# Minibinder designs against a Pantoea YmgB/AriR family protein

The target is a biofilm development regulator of the YmgB/AriR family from Pantoea.

Target sequence: MAITHPTEAQIDTYIKSIDPLYVKAKAVIIKVENDLWLSNNMISNKEIIEELVAMLESEKEPHLLDTYRMALQMILDQTPDDVYQ

Starting binder sequence: MSKKEEEEIRKKLSEDALELLRIAVERYLEAAEKKNPKERKKSKKAIKTALKLLSSIEEMSEKELKKKIRTLKRKLAKQ

Structure prediction before any mutation:
């Protein structure tokens, strides 16, 4: 296995990939995507975001709420909002 | 303040924070549809602020709750 000098972004991505909350939030996103597909709905960030908000509004368990909030954060981070090139 | 009053304040603060979250999400999705990166960035920041508030309500002291609910009421009144 080759060892390289990772960037700050690569280090941050790796740390998040092993964080249990990040892992659970990723599973939630996959579950939401699968549910949308099975319902013949379009799979887009819009539909995923709307479902996550609905889940946040109806869920009462603190650890699930933490997971859903992290999932929403991850979707937002996937789409850069800065002035793009 | 009684424990019952504190629970009602937390409930009201949670409801107001969820309303702010919904408003911010609607603005974010509209900005994305209109391909407006400035508004998308601004509304994304508002979403993150609402999420942070929601995650912190259970840990807030009575004093912090009172301050925060006044602030949120003003923000919501301006929508």
């Amino acid at each position: 296995m080759a060892i390289t000098h990772p960037t700050e972004a690569q280090i941050d991505t790796y740390i998040k990939s092993i964080d249990p909350l990040y892992v659970k939030a990723k599973a939630v996103i996959i579950k939401v995507e699968n549910d949308l597909w099975l319902s013949n709905n379009m799979i887009s960030n819009k539909e995923i975001i709307e479902e996550l908000v609905a889940m946040l509004e109806s869920e009462k368990e603190p650890h699930l709420l933490d997971t859903y909030r992290m999932a929403l954060q991850m979707i937002l981070d996937q789409t850069p909002d800065d002035v793009y090139q | 303040m009684s424990k019952k009053e504190e629970e009602e304040i937390r409930k009201k603060l949670s409801e107001d924070a969820l309303e702010l979250l919904r408003i911010a999400v609607e603005r974010y999705l509209e900005a994305a549809e209109k391909k407006n990166p400035k508004e998308r960035k601004k509304s994304k920041k508002a979403i993150k602020t609402a999420l942070k508030l929601l995650s912190s309500i259970e840990e807030m002291s009575e004093k912090e709750l009172k301050k925060k609910i006044r602030t949120l009421k003003r923000k919501l009144a301006k929508q």

All structures and binding effects described here are computed predictions, not laboratory measurements.

Design 1. For the V25I and P37H variant, the predicted binding affinity declines sharply. In the starting binder, V25 in helix 1 rests against the target's V53, and P37 in helix 2 only grazes the target's D81 and D82. The variant cannot be placed on the target with confidence, so its new contacts are unknown. The extra carbon of isoleucine may crowd a close fit, or replacing proline may alter the start of helix 2, but the pairing leaves the cause open. The starting binder remains the best design so far.

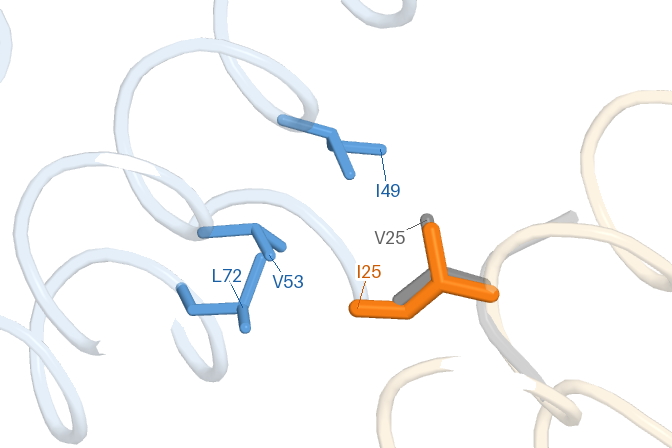
V25I near target residues I49, V53 and L72, with the old side chain in gray, the new one in orange and the target's residues in blue. In every panel, a dashed line is a polar contact in that particular model; the description keeps to bonds found in a majority of the models.

Design 2. Carrying L54K, the binder is expected to attach to the target much less firmly. L54 in helix 2 makes only marginal contact with the target's R69, and no reliable complex emerges with lysine there. One plausible reading is that a positive charge is unwelcome beside that arginine. Another is that the leucine helps hold the binder's own helices together. The substitution is dropped.

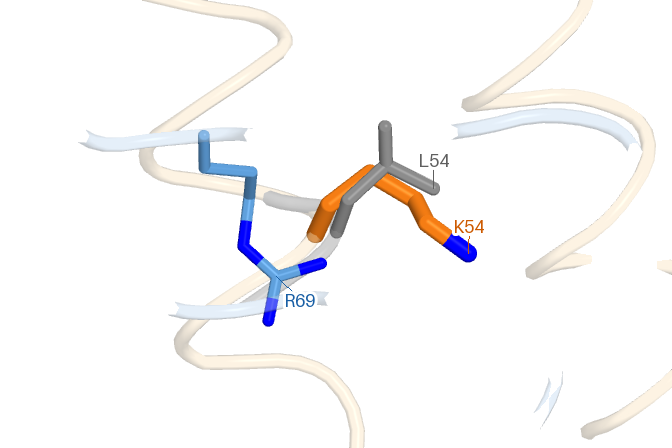
L54K beside the target's R69.

Design 3. The L21F and Y28H variant's computed affinity for the target decreases greatly. Both positions lie in helix 1, where L21 brushes the target's L56 and L72, and Y28 lies against the target's I49 and L76. The variant's placement is too uncertain to read contacts from. Histidine offers a smaller, more polar ring to a hydrophobic patch, while phenylalanine needs more room than leucine, so either could be responsible. Neither is kept.

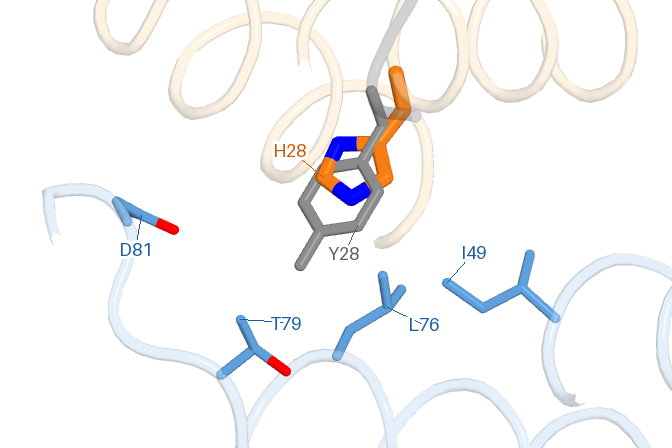
Y28H with target residues I49, L76, T79 and D81.

Design 4. The binder bearing K44M and I47Y is predicted to stick to the target far worse than the best design so far. K44 in helix 2 uses its whole side chain: the carbon stem lies on the target's L76, while the amino group hydrogen-bonds to the L76 backbone and forms a salt bridge with the target's D81. I47, a turn away, also rests on L76. Methionine cannot make those polar contacts, and tyrosine may be too bulky for the isoleucine's place. With no dependable model of the complex, both explanations are tentative, and both substitutions are dropped.

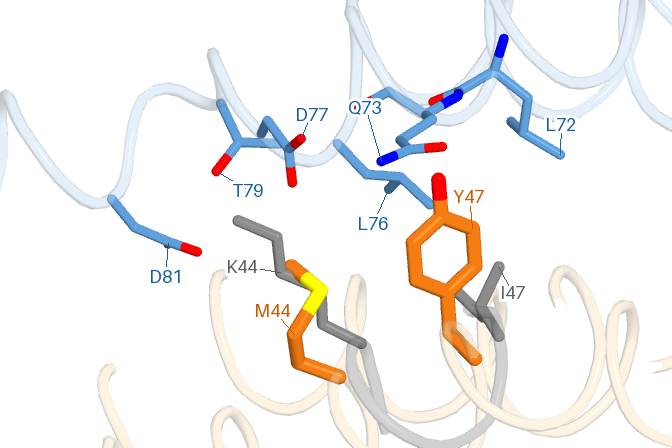
K44M and I47Y with target residues L72, Q73, L76, D77, T79 and D81.

Design 5. With Y28F and K44L in place, predicted binding falls steeply. Both new side chains still touch the target's L76. However, F28 lacks the tyrosine's contact with the target's I49, and L44 has neither the hydrogen bond to the L76 backbone nor the salt bridge to the target's D81. Hydrophobic contact with L76 alone appears insufficient, though the loss cannot be divided between the substitutions. The starting binder stays ahead.

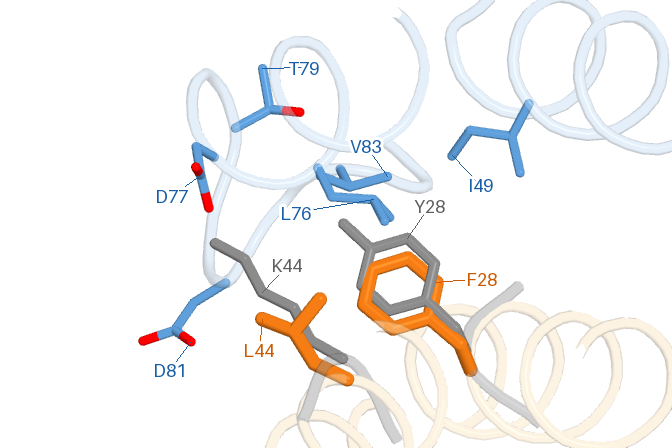
Y28F and K44L with target residues I49, L76, D77, T79, D81 and V83.

Design 6. For the L21A and V25I variant, the modelled affinity declines by a wide margin. No trustworthy binding position is found. Alanine probably cannot reach the target's L56 and L72 as L21 just does, and it could leave a gap within the binder, while isoleucine again adds bulk opposite the target's V53. V25I appears in both this design and design 1, which makes it suspect, but it is never tested alone. Neither substitution is carried forward.

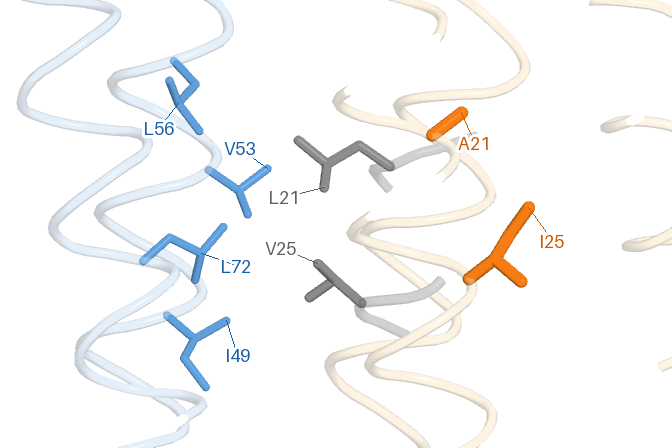
L21A and V25I, with the variant laid onto the earlier design's pose, near target residues I49, V53, L56 and L72.

Design 7. Carrying L51M, the binder is predicted to attach less firmly. L51 in helix 2 sits against the target's R69 and L72. Methionine keeps those contacts and also reaches the target's Q73, so the contacts alone do not explain the decline. The branched, less flexible leucine may simply fill this spot better, and it is retained.

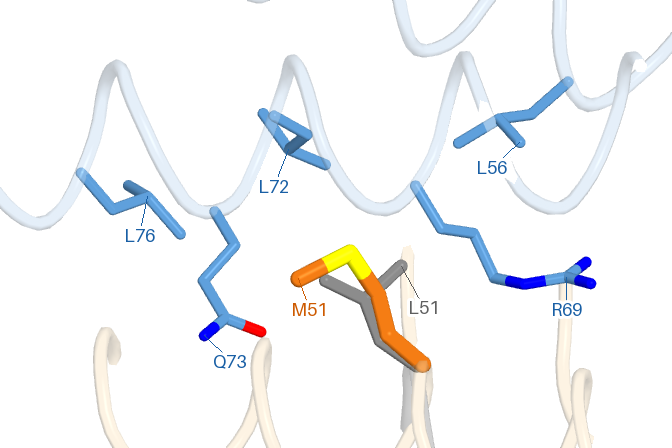
L51M among target residues L56, R69, L72, Q73 and L76.

Design 8. The K44N variant's predicted affinity for the target decreases. The short, neutral asparagine only skims the target's L76, losing the lysine's backbone hydrogen bond and its salt bridge to the target's D81. The binder's L51 picks up contact with the target's Q73, evidently without making up the difference. Because this substitution comes alone, it gives direct evidence that position 44 matters, probably through reach and positive charge. K44 stays.

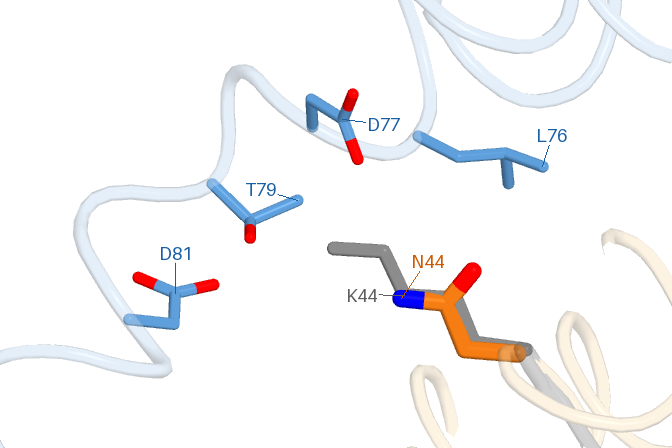
K44N with target residues L76, D77, T79 and D81.

Design 9. The binder bearing A32G is expected to stick to the target better than the best design so far. A32 in helix 1 has no consistent contact with the target, and glycine only brushes the target's Y84. The larger changes occur elsewhere: the binder's E33 forms a salt bridge with the target's K46, and the binder's R40 hydrogen-bonds to the backbone of the target's V83. Removing the methyl group may give the target's C-terminal tail room to settle, or let the end of helix 1 adjust. A32G is carried forward in the new best design so far.

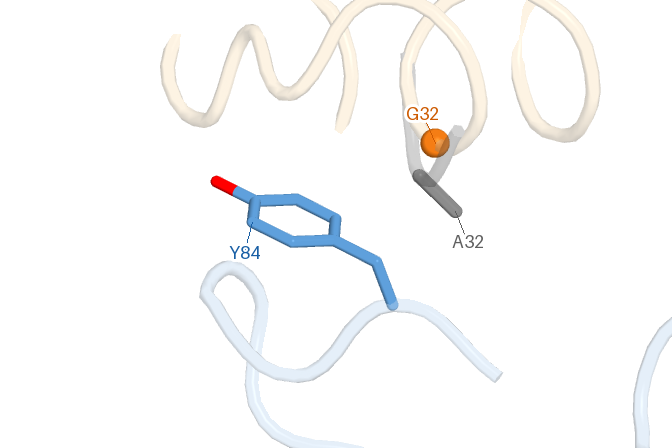
A32G beside the target's Y84.

Design 10. With K44R in place, predicted binding stays about level. In the A32G binder, K44 hydrogen-bonds to the backbones of the target's L76 and T79, lies on L76 and pairs with the target's D81. Arginine gives up the backbone hydrogen bonds but preserves the packing and the salt bridge. Set beside K44N, this suggests that a long, positive side chain matters more than those particular hydrogen bonds. With no gain, lysine is kept.

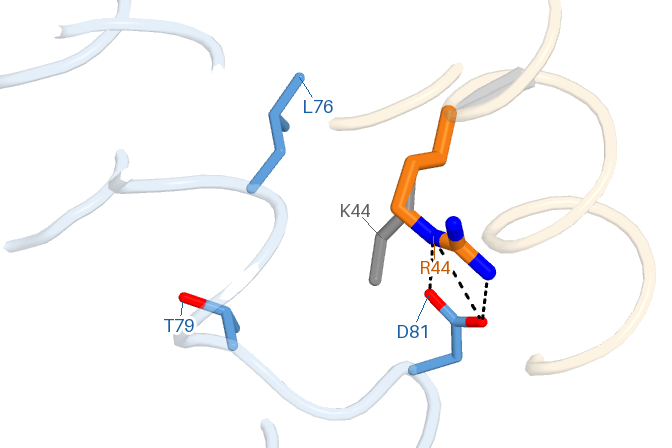
K44R with target residues L76, T79 and D81.

Design 11. For the R40H variant, the computed affinity holds roughly steady. R40 in helix 2 faces the target's tail, lying against D81 and Y84 and hydrogen-bonding to the V83 backbone. Histidine lets go of V83 and Y84 but both rests on D81 and hydrogen-bonds to it. This different grip on the tail seems about equivalent, and the best design so far is unchanged.

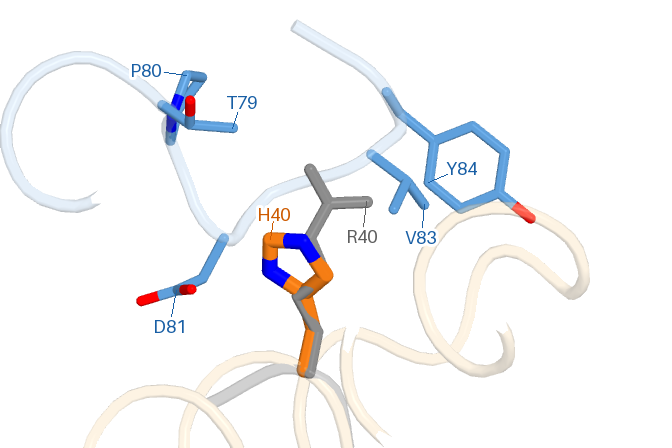
R40H with target residues T79, P80, D81, V83 and Y84.

Design 12. Carrying G32L and K44E, the binder is predicted to attach far less firmly. E44 still lies on the target's L76, but it loses the lysine's polar contacts and brings a negative charge close to the target's D77. L32 presses on the target's T79, and the E33 salt bridge and R40 hydrogen bond that arrived with glycine disappear. The binder's Y28 gains a hydrogen bond to T79 and its K41 a salt bridge to the target's D81, apparently too little to compensate. Charge repulsion and renewed bulk at position 32 are both plausible causes, and neither substitution is kept.

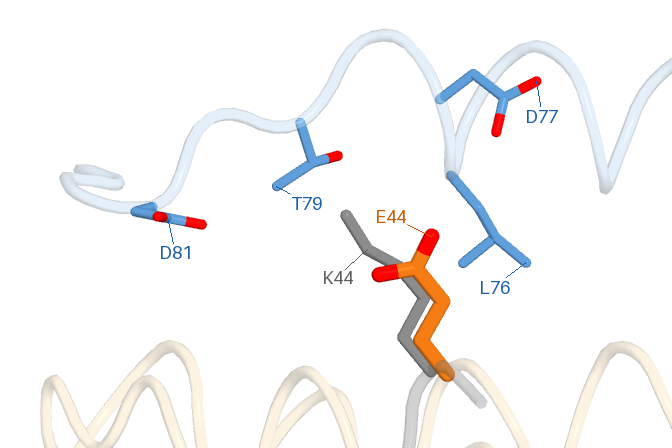
K44E with target residues L76, D77, T79 and D81.

Design 13. The R40L variant's modelled affinity for the target decreases. Leucine maintains contact with the target's D81 but loses Y84 and the hydrogen bond to the V83 backbone. Histidine gives up those same contacts at no evident cost, so the difference may be that leucine cannot offer D81 a hydrogen bond in exchange. R40 is retained.

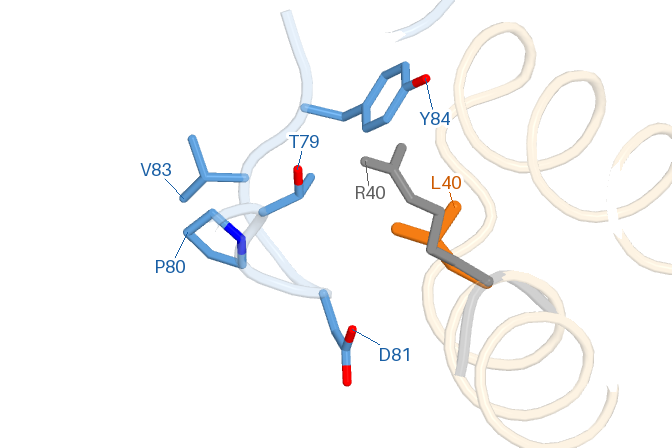
R40L with target residues T79, P80, D81, V83 and Y84.

Design 14. The binder bearing L18A and R40Q is expected to stick much worse than the best design so far. L18 in helix 1 lightly touches the target's L56, and alanine makes no lasting contact. Glutamine at position 40 only grazes the target's D81, and K35, in the loop between the binder's helices, comes away from the target's Y84. The interface thus loosens at both ends, and neither substitution can be singled out. Both are dropped.

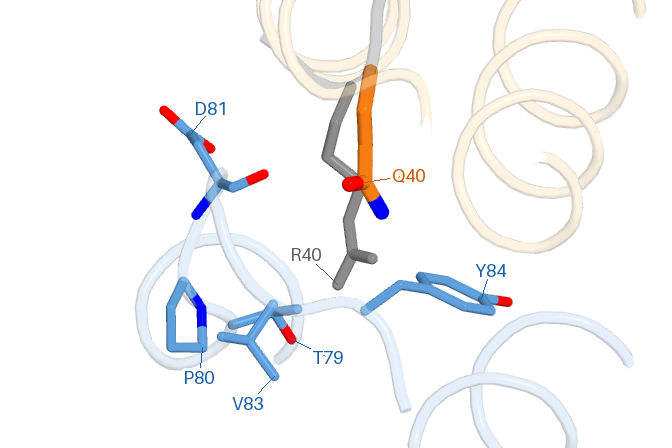
R40Q with target residues T79, P80, D81, V83 and Y84.

Design 15. With R40W in place, computed binding stays essentially level. Tryptophan lies against the target's T79 and Y84, giving up the arginine's contacts with D81 and V83. The binder's K35 loses Y84, while its L18 and R22 gain contact with the target's E57 and V53, respectively. A broad aromatic surface, perhaps helped by these shifts, seems able to stand in for the arginine without any charge. It offers no clear advantage, so R40 remains.

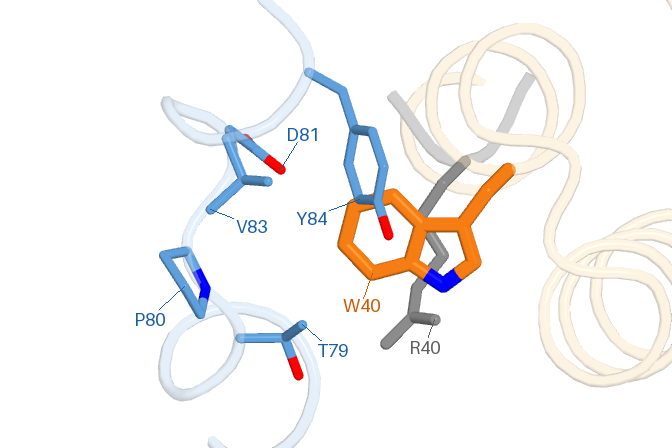
R40W with target residues T79, P80, D81, V83 and Y84.

Design 16. For the R40N variant, the predicted affinity declines sharply. Asparagine touches the target's Y84 but loses D81 and the hydrogen bond to the V83 backbone. Across the variants at this position, a ring or arginine's flat guanidinium group is tolerated, whereas leucine and the amides are found in weaker designs. A broad, flat group may be what steadies the tail, although the contacts do not fully explain the size of this drop. The A32G binder is still the best design so far.

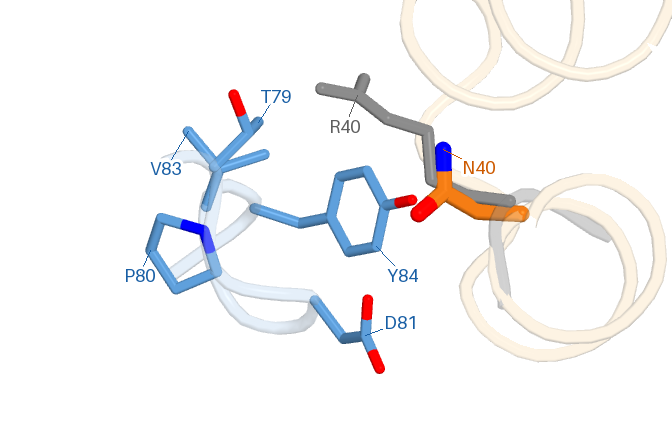
R40N with target residues T79, P80, D81, V83 and Y84.

Design 17. Carrying L29N and S55G, the binder is predicted to attach more firmly. L29 in helix 1 lies against the target's K46 and E50, a charged surface for a hydrophobic side chain. Asparagine stays against K46 and hydrogen-bonds to E50. Position 55 in helix 2 just grazes the target's R69, as either serine or glycine. Elsewhere, the binder's R22 adds a salt bridge to E50 and contact with the target's V53, and its V25 settles against the target's I49. A better polar match around E50 is an appealing explanation, but S55G may contribute too. Both substitutions are carried forward.

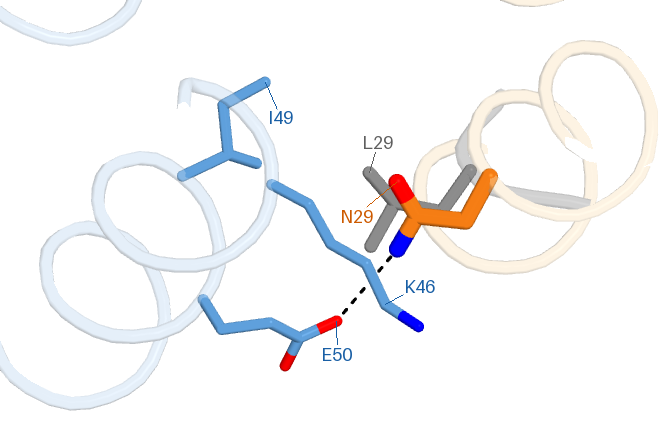
L29N with target residues K46, I49 and E50.

Design 17 is the best overall, differing from the start by L29N, A32G and S55G. Its interface is modelled with confidence, and its predicted binding is far better than the starting binder's.

Final binder sequence: MSKKEEEEIRKKLSEDALELLRIAVERYNEAGEKKNPKERKKSKKAIKTALKLLGSIEEMSEKELKKKIRTLKRKLAKQ

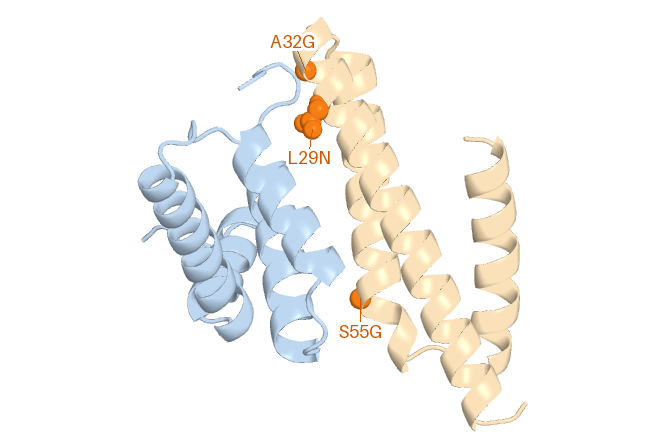
The whole final complex, with the target in pale blue, the binder in pale orange and the side chains that differ from the start as orange spheres.

The predictions favor a binder that covers the target's hydrophobic patch with closely fitted side chains. The binder's V25 and Y28 meet the target's I49, its Y28 and I47 meet L76, its L51 meets L72 and R69, and its L18 meets L56. No design that alters these positions, or the nearby L21, improves predicted binding, though only L51M is tested alone.

Around that patch, the predictions favor complementary charges and hydrogen bonds. Position 44 needs a long, positive side chain, lysine or arginine, that lies across the target's L76 and reaches D81. The binder's K48 pairs with the target's D77, R22 with E50 and E57, and E33 with K46, although these binder residues are never varied. Asparagine at position 29 suits the target's E50, with the caveat that it is tested only alongside glycine at 55. Toward the target's tail, the models prefer glycine at position 32 and arginine, histidine or tryptophan at 40, with the binder's K35 also holding the target's Y84 in the final design.

The predictions argue against a short, neutral or acidic residue at position 44, leucine or asparagine at 40, and lysine at 54 beside the target's R69. Less certainly, because the evidence comes from paired substitutions, they also discourage added bulk at positions 25, 32 and 47 and the replacement of Y28.